The site on this DUF302 domain-containing protein from Sulfuriferula poses a problem of polar recognition. Its helices and loops present carboxylates, serines, glycines and a few basic groups, with little hydrocarbon among them, so a binder must cover a surface that is already well suited to water.

Target sequence: MKNLILALFLSYSAASMAADTNEFSHIYQTQGDFETVRDSIVSSVEGRGLKINHINHISEMLARTGKDLGASKEVYLNAEQIEFCSATLSRSMMEADPTNIMVCPYSIAVYNLPAQPNMIYVSYRKPPVVKARSSREIFKQVEQLLNDIITEGIDLSK

Starting minibinder, 78 residues: NEEYERRAREQMEELRRQVPLWAPLSDDELRQHYRKLFRKLIDALDAMSPAEREAQLAVLKEIALLFLAEIKRRKAAR

Here is the predicted structure of the unmutated complex.
């Protein structure tokens, strides 16, 4: 009896997925409501004193432009990109090399797919891999910040 | 530092007292209210000393938690 109850609680824990990655992104996923997860990510960014520059409404743009292009496929049910900087990290990376301006703003996307509306994906854009050691060390701190924002935001959404 | 922390605690207490005033707002109106409140405080951080800024981060976190709690409460009531 006790072991069956424990197994049910472990099943809930397994709903939180480990990060995945490709050449340009780290992708996290969680069960939840899109608006709640999105609001929790925004709150995690802003609760750190970071200013959001823009939120790009990607699924709305695709829906609006799809009529003109004759597109019939709904790519996302919802998709937004949250753009922001860190004054401290951005200054450090641009002092190390002014070409690092292209790494800002940082970007976190939140999206769900039509087939599984309650599977919410949260993804950050990876900084590039570069030769200069000072830039690599700062980009590592950027990735740590992005990971901390997303993992906290997912926790806050629950 | 102690004075800044005291002011931040007073701000957070006032914010908690204002939560019932959110009741007539739709979810979108509440989200707009929260973004305006947050933007005002974030913009003000630029003029603050490091000690005041640190105390005000607690107020930012409180605003975020109160908003999320209200949104979650509304969804649970549906």
């Amino acid at each position: 009896m006790k072991n069956l109850i424990l197994a049910l609680f472990l099943s809930y824990s397994a709903a939180s997925m480990a990060a995945d990655t490709n050449e340009f992104s780290h992708i996290y996923q969680t069960q939840g409501d899109f608006e709640t997860v999105r609001d929790s990510i925004v709150s995690s960014v802003e609760g750190r004193g970071l200013k959001i520059n823009h939120i790009n409404h990607i699924s709305e743009m695709l829906a609006r432009t799809g009529k003109d292009l004759g597109a019939s496929k709904e790519v996302y049910l919802n998709a937004e990109q949250i753009e922001f900087c860190s004054a401290t990290l951005s200054r450090s990376m641009m002092e190390a090399d002014p070409t690092n301006i292209m790494v800002c703003p940082y970007s976190i996307a939140v999206y769900n797919l039509p087939a599984q509306p309650n599977m919410i994906y949260v993804s950050y854009r990876k900084p590039p891999v570069v030769k200069a050691r000072s830039s690599r060390e700062i980009f590592k701190q950027v990735e740590q910040l992005l990971n901390d924002i997303i993992t906290e935001g997912i926790d806050l959404s629950k | 530092n102690e004075e800044y922390e005291r002011r931040a605690r007073e701000q957070m207490e006032e914010l908690r007292r204002q939560v019932p005033l959110w009741a007539p707002l739709s979810d979108d109106e509440l989200r707009q209210h929260y973004r305006k409140l947050f933007r005002k405080l974030i913009d003000a951080l630029d003029a603050m000393s490091p000690a005041e800024r640190e105390a005000q981060l607690a107020v930012l976190k409180e605003i975020a938690l109160l908003f999320l709690a209200e949104i979650k409460r509304r969804k649970a009531a549906r």

All structures here are computer models, and the effects on binding are predicted from them rather than measured.

The binder's second helix runs from R31, beside target E35 and D39, to D43, beside target K51. Its third helix presents K61, A64, F67, L68, K72 and K75 to a surface that includes target D39, S43 and L156. Each mutant is compared with the reference, the best design so far, initially the starting sequence. Mutations are always in the binder.

## L45G/L65F

L45 in helix 2 grazes target G49, and L65 in helix 3 grazes target L156. With both replaced, predicted binding is greatly reduced, and the binder cannot be placed reliably. Glycine may destabilize the helix, or phenylalanine may be too bulky.

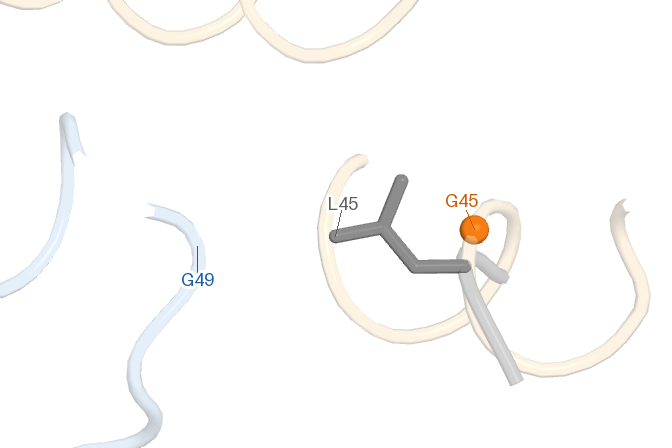
L45G near target G49, overlaid on the reference pose, with the old side chain gray, the new residue orange and the target blue. These views use one predicted model apiece and draw its polar contacts as dashes; the description keeps to bonds found in a majority of the models.

## L57W/K75Y

In helix 3, L57 lightly meets target G47, R48 and G49, while K75 forms a salt bridge with target D33. The calculation strongly disfavors this pair and yields no trustworthy arrangement. Tyrosine cannot preserve the ion pair, and tryptophan may crowd the target backbone.

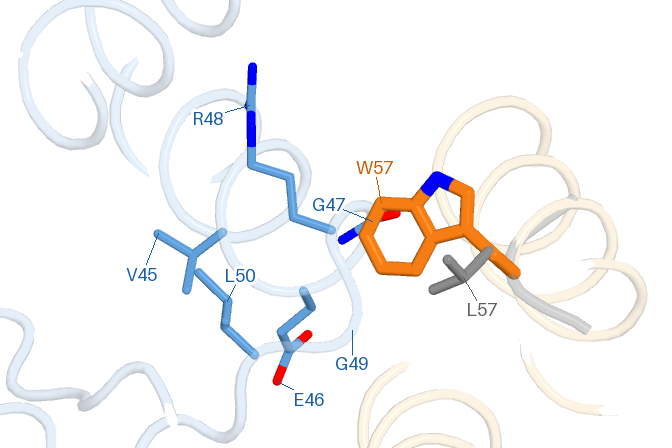
L57W superposed on the reference pose, beside target V45 through L50.

## L68Y/K72W

L68 in helix 3 rests against target D39, S40 and L156. One turn on, K72 hydrogen-bonds to the backbone of target L156 and K158. The modelled interaction gets much weaker, with no dependable geometry. Two large rings may not fit here, and the lysine's flexible hydrogen-bond donor is gone.

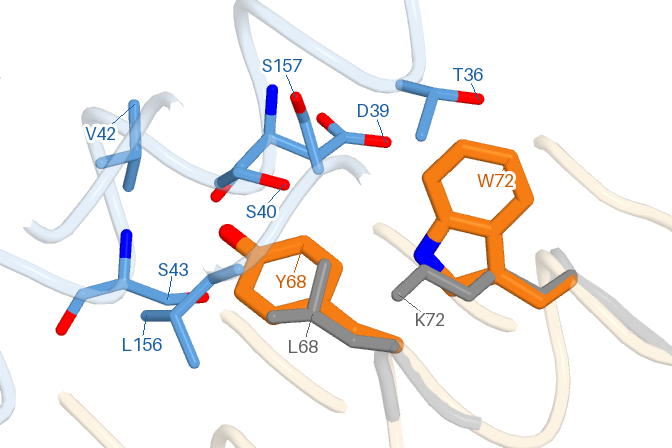
L68Y/K72W overlaid on the reference pose, near target D39, S40, S43 and L156.

## I42E

I42 in helix 2 lies against target E46 and K51. Glutamate here is expected to reduce affinity. Its contacts are uncertain, but repulsion by target E46 and the loss of nonpolar surface plausibly outweigh any attraction to the lysine.

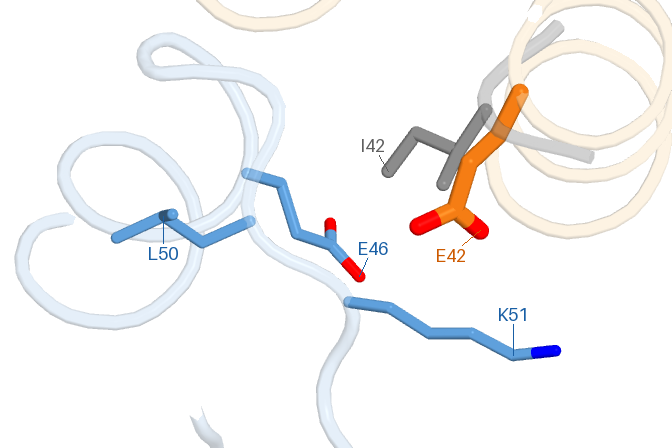
I42E beside target E46, L50 and K51.

## L65K/K72N

Both positions face the target's C-terminal end, where binder L65 brushes target L156 and binder K72 hydrogen-bonds to the backbone. Predicted binding is reduced, and the placement is unreliable. Asparagine may be too short to reach the backbone, while the new lysine may bring charge too near a leucine.

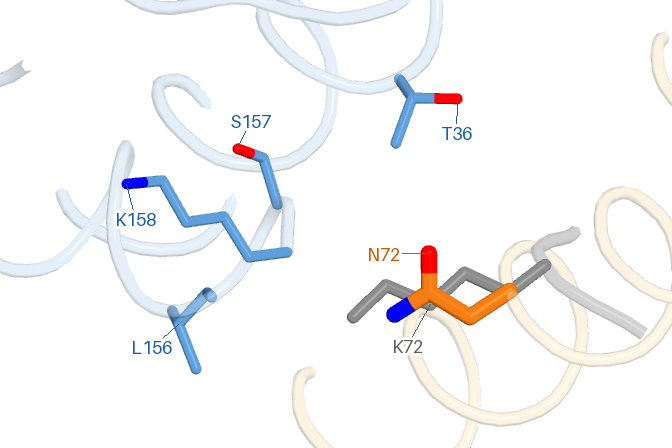
K72N with target T36, L156, S157 and K158.

## L15A

L15 lies in helix 1 and has no persistent contact with the target. Alanine greatly improves predicted binding, and this mutant becomes the reference. A15 also stays out of the interface, although binder I42 gains contact with target G49. The contacts do not explain so large an effect; the binder's helices may settle together differently.

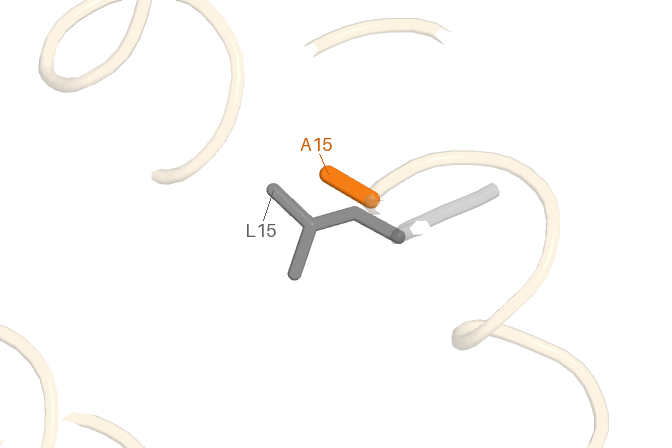
L15A, with no target residue close enough to be drawn.

## K61L/L68E

K61 in helix 3 pairs with target E152, and L68 sits among target D39, S40, S43 and L156. These mutations are predicted to weaken binding severely. No reliable complex emerges. Removing a positive charge and adding a negative one both seem ill suited to this acidic surface.

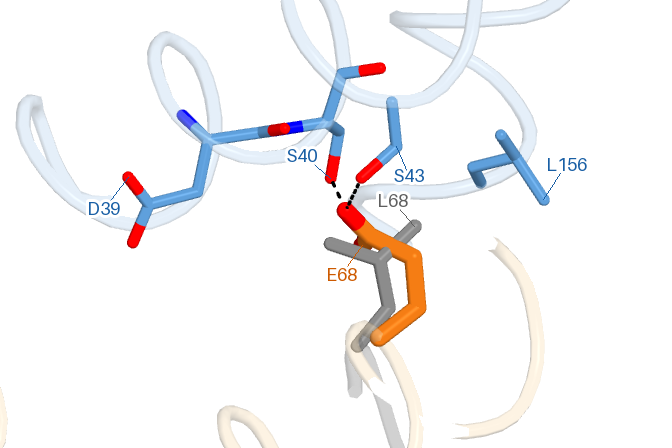
L68E among target D39, S40, S43 and L156.

## L60H

L60 in helix 3 skims target E46, G47 and G49. Histidine is disfavored by the calculation. It lies against target G47, and binder L45 and A64 gain packing, but binder R39 approaches the like-charged target K51. That repulsion, or the cost of desolvating imidazole, may offset the added contacts.

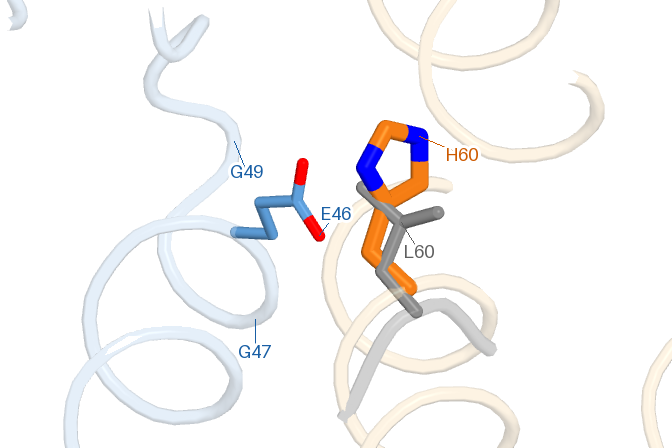
L60H beside target E46, G47 and G49.

## F38W/F67M

F38 in helix 2 covers target E46, and F67 in helix 3 covers target D39. Predicted binding falls sharply. W38 hydrogen-bonds to the backbone of target E46 and spreads over target G49, L50 and K51, but M67 only grazes target S43. Binder R31 loses its salt bridge to target E35, and binder Y34 its hydrogen bond to target S43. Local gains apparently come at the expense of the wider fit.

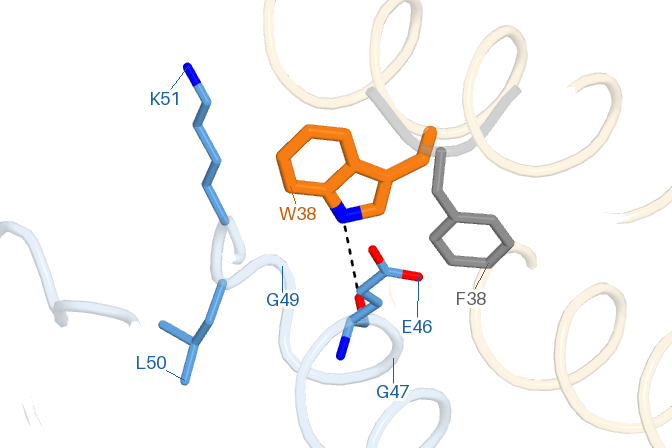
F38W with target E46, G47, G49, L50 and K51.

## A64Q

A64 in helix 3 makes slight contact with target S43 and G47. With glutamine, the modelled interaction becomes far weaker, even though the new side chain meets target S43 and hydrogen-bonds to its backbone. The helices probably approach too closely here to accommodate a long side chain comfortably.

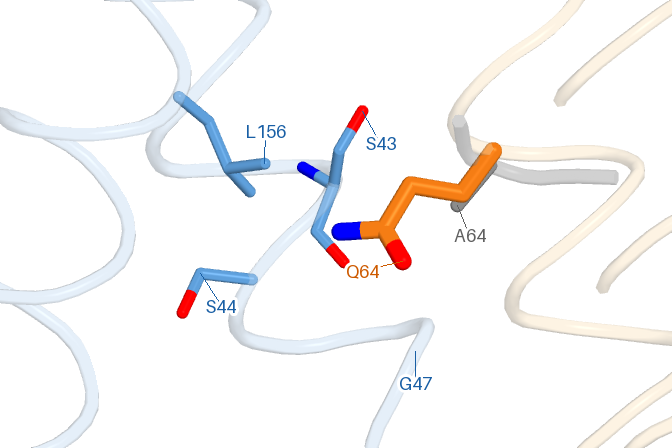
A64Q near target S43, S44, G47 and L156.

## I42E in the L15A background

Binder I42 now contacts target G49 as well as E46 and K51. Glutamate is expected to reduce affinity greatly. Of those partners, E42 retains only K51, consistent with a carboxylate avoiding target E46 and giving up the isoleucine's broad packing.

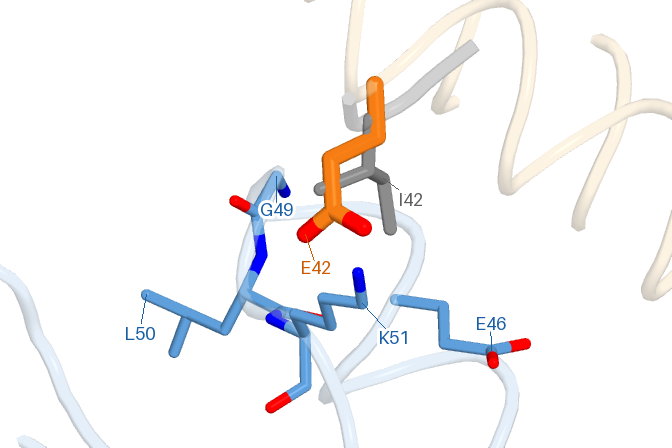
I42E with target E46, G49, L50 and K51.

## R31F

R31 in helix 2 forms salt bridges with target E35 and D39, though it lies near target R38. Phenylalanine is predicted to weaken binding. The ring still rests on target D39, and binder K61 and A64 gain packing, but the lost ion pairs appear to be worth more.

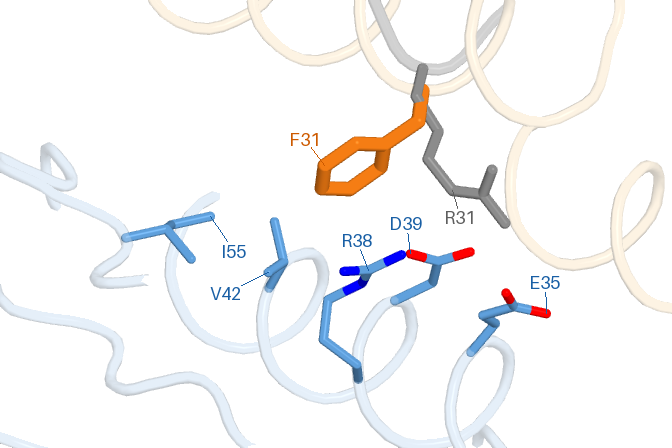
R31F near target E35, R38 and D39.

## R35S/I71L

R35 in helix 2 sits near the like-charged target R38, while I71 in helix 3 just reaches target D39. Predicted binding is improved, and both mutations enter the reference. S35 has no lasting target contact, and L71 settles against target D39. Other contacts shift, with binder A64 replacing Y34 as the hydrogen-bond partner of target S43. Relief of repulsion, better packing or both may be responsible.

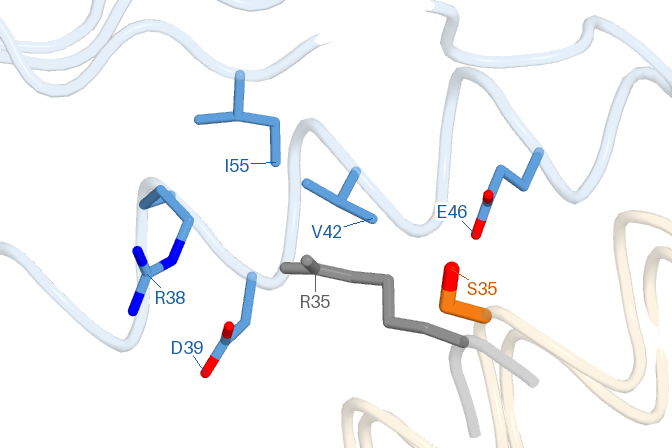
R35S near target R38, D39 and V42.

## L37N/R39N

In helix 2, L37 has no steady partner on the target. R39 hydrogen-bonds to the backbone of target I52 but lies close to target K51. Predicted binding is essentially unchanged, so the reference stays. N39 only brushes target K51, and binder Y34 and A64 lose contacts. Reduced repulsion may balance these losses and that of the hydrogen bond.

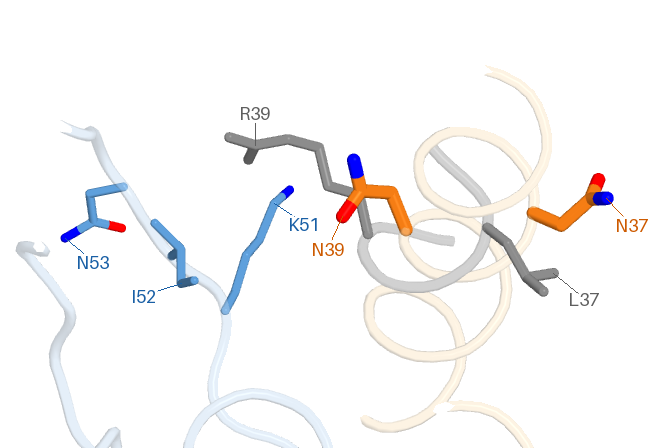
L37N/R39N with target K51, I52 and N53.

## F38M/R39H

Binder F38 lies on target E46, and its neighbor R39 reaches the backbone of target I52 near target K51. The calculation favors this mutant, which becomes the reference. M38 preserves the packing, while H39 keeps the hydrogen bond and rests against the lysine. Binder I42 also regains target E46. Mostly neutral histidine probably supplies the bond without the repulsion, though methionine's flexibility may contribute too.

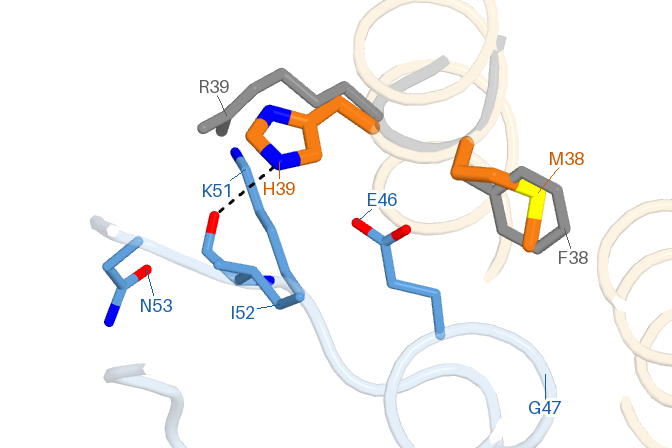
F38M/R39H beside target E46, K51 and I52.

## D43K/L65Q

D43 in helix 2 forms a salt bridge with target K51, and L65 in helix 3 now lies against target L156. A large loss of affinity is predicted, with no dependable placement. Charge reversal likely turns attraction into repulsion, and glutamine is a poorer partner for leucine.

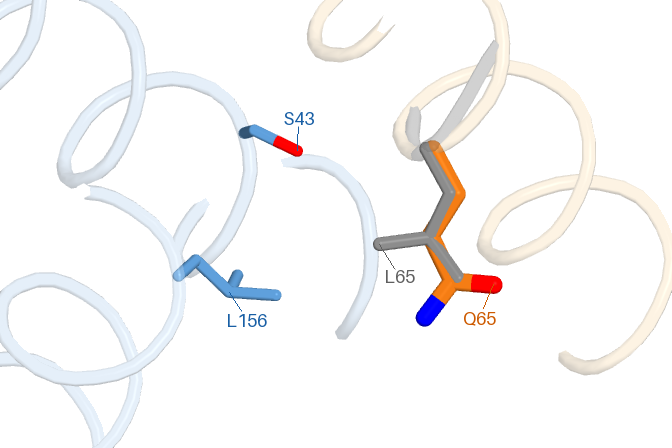
L65Q superposed on the reference pose, with target S43 and L156.

## H39N/L60F

Binder H39 engages target K51 and the backbone of target I52, while binder L60 lightly touches target E46, G47 and G49. The modelled interaction gets weaker. N39 still meets the lysine but loses the hydrogen bond, and F60 covers the two glycines. Binder A64 loses its bond to target S43, and binder L65 its packing with target L156. The ring may displace helix 3, although the two mutations' effects cannot be separated.

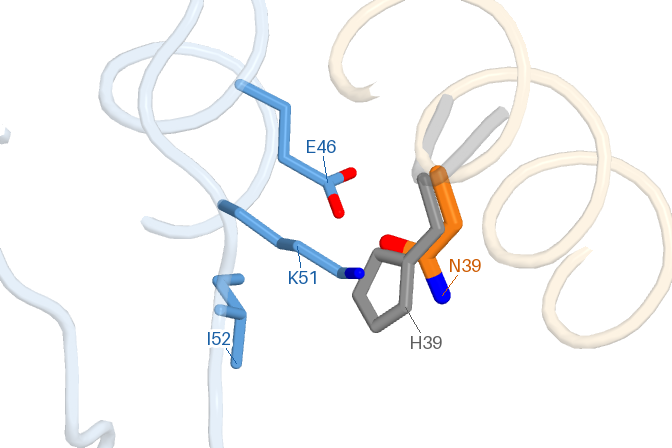
H39N beside target E46, K51 and I52.

## Requirements of the site

The best design in the series carries L15A/R35S/F38M/R39H/I71L. Its interface is modelled with confidence, and its predicted binding is much stronger than that of the start.

Final sequence: NEEYERRAREQMEEARRQVPLWAPLSDDELRQHYSKLMHKLIDALDAMSPAEREAQLAVLKEIALLFLAELKRRKAAR

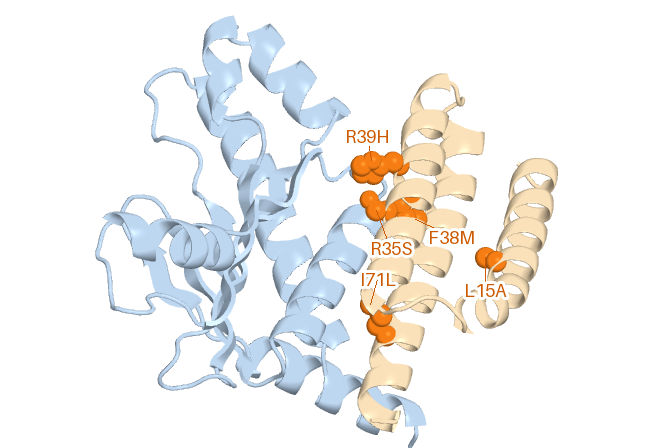
The final complex, with the target pale blue, the binder pale orange and side chains that differ from the start as orange spheres.

The predictions favor a binder with moderately sized nonpolar side chains at the center of the interface. On helix 2, M38 and I42 cover target E46, with I42 extending over the adjoining loop. On helix 3, L65, L68 and L71 together span target L156, S43, S40 and D39, while a small residue at binder position 64 fits against target S43.

Around this center they favor complementary charges: R31 for target E35 and D39, D43 for target K51, K61 for target E152, and K75 for target D33 and E35. Binder H39 and K72 hydrogen-bond to exposed target backbone. The preferred design has uncharged residues at positions 35 and 39, which start out near basic target groups, and alanine at position 15, away from the interface. Many of these preferences rest on paired mutations and remain inferences.

The calculations argue against acids at binder positions 42 and 68, broken salt bridges, and larger rings in the contact face. An added hydrogen bond or patch of packing is no assurance of better predicted binding, especially if it disturbs the fit elsewhere.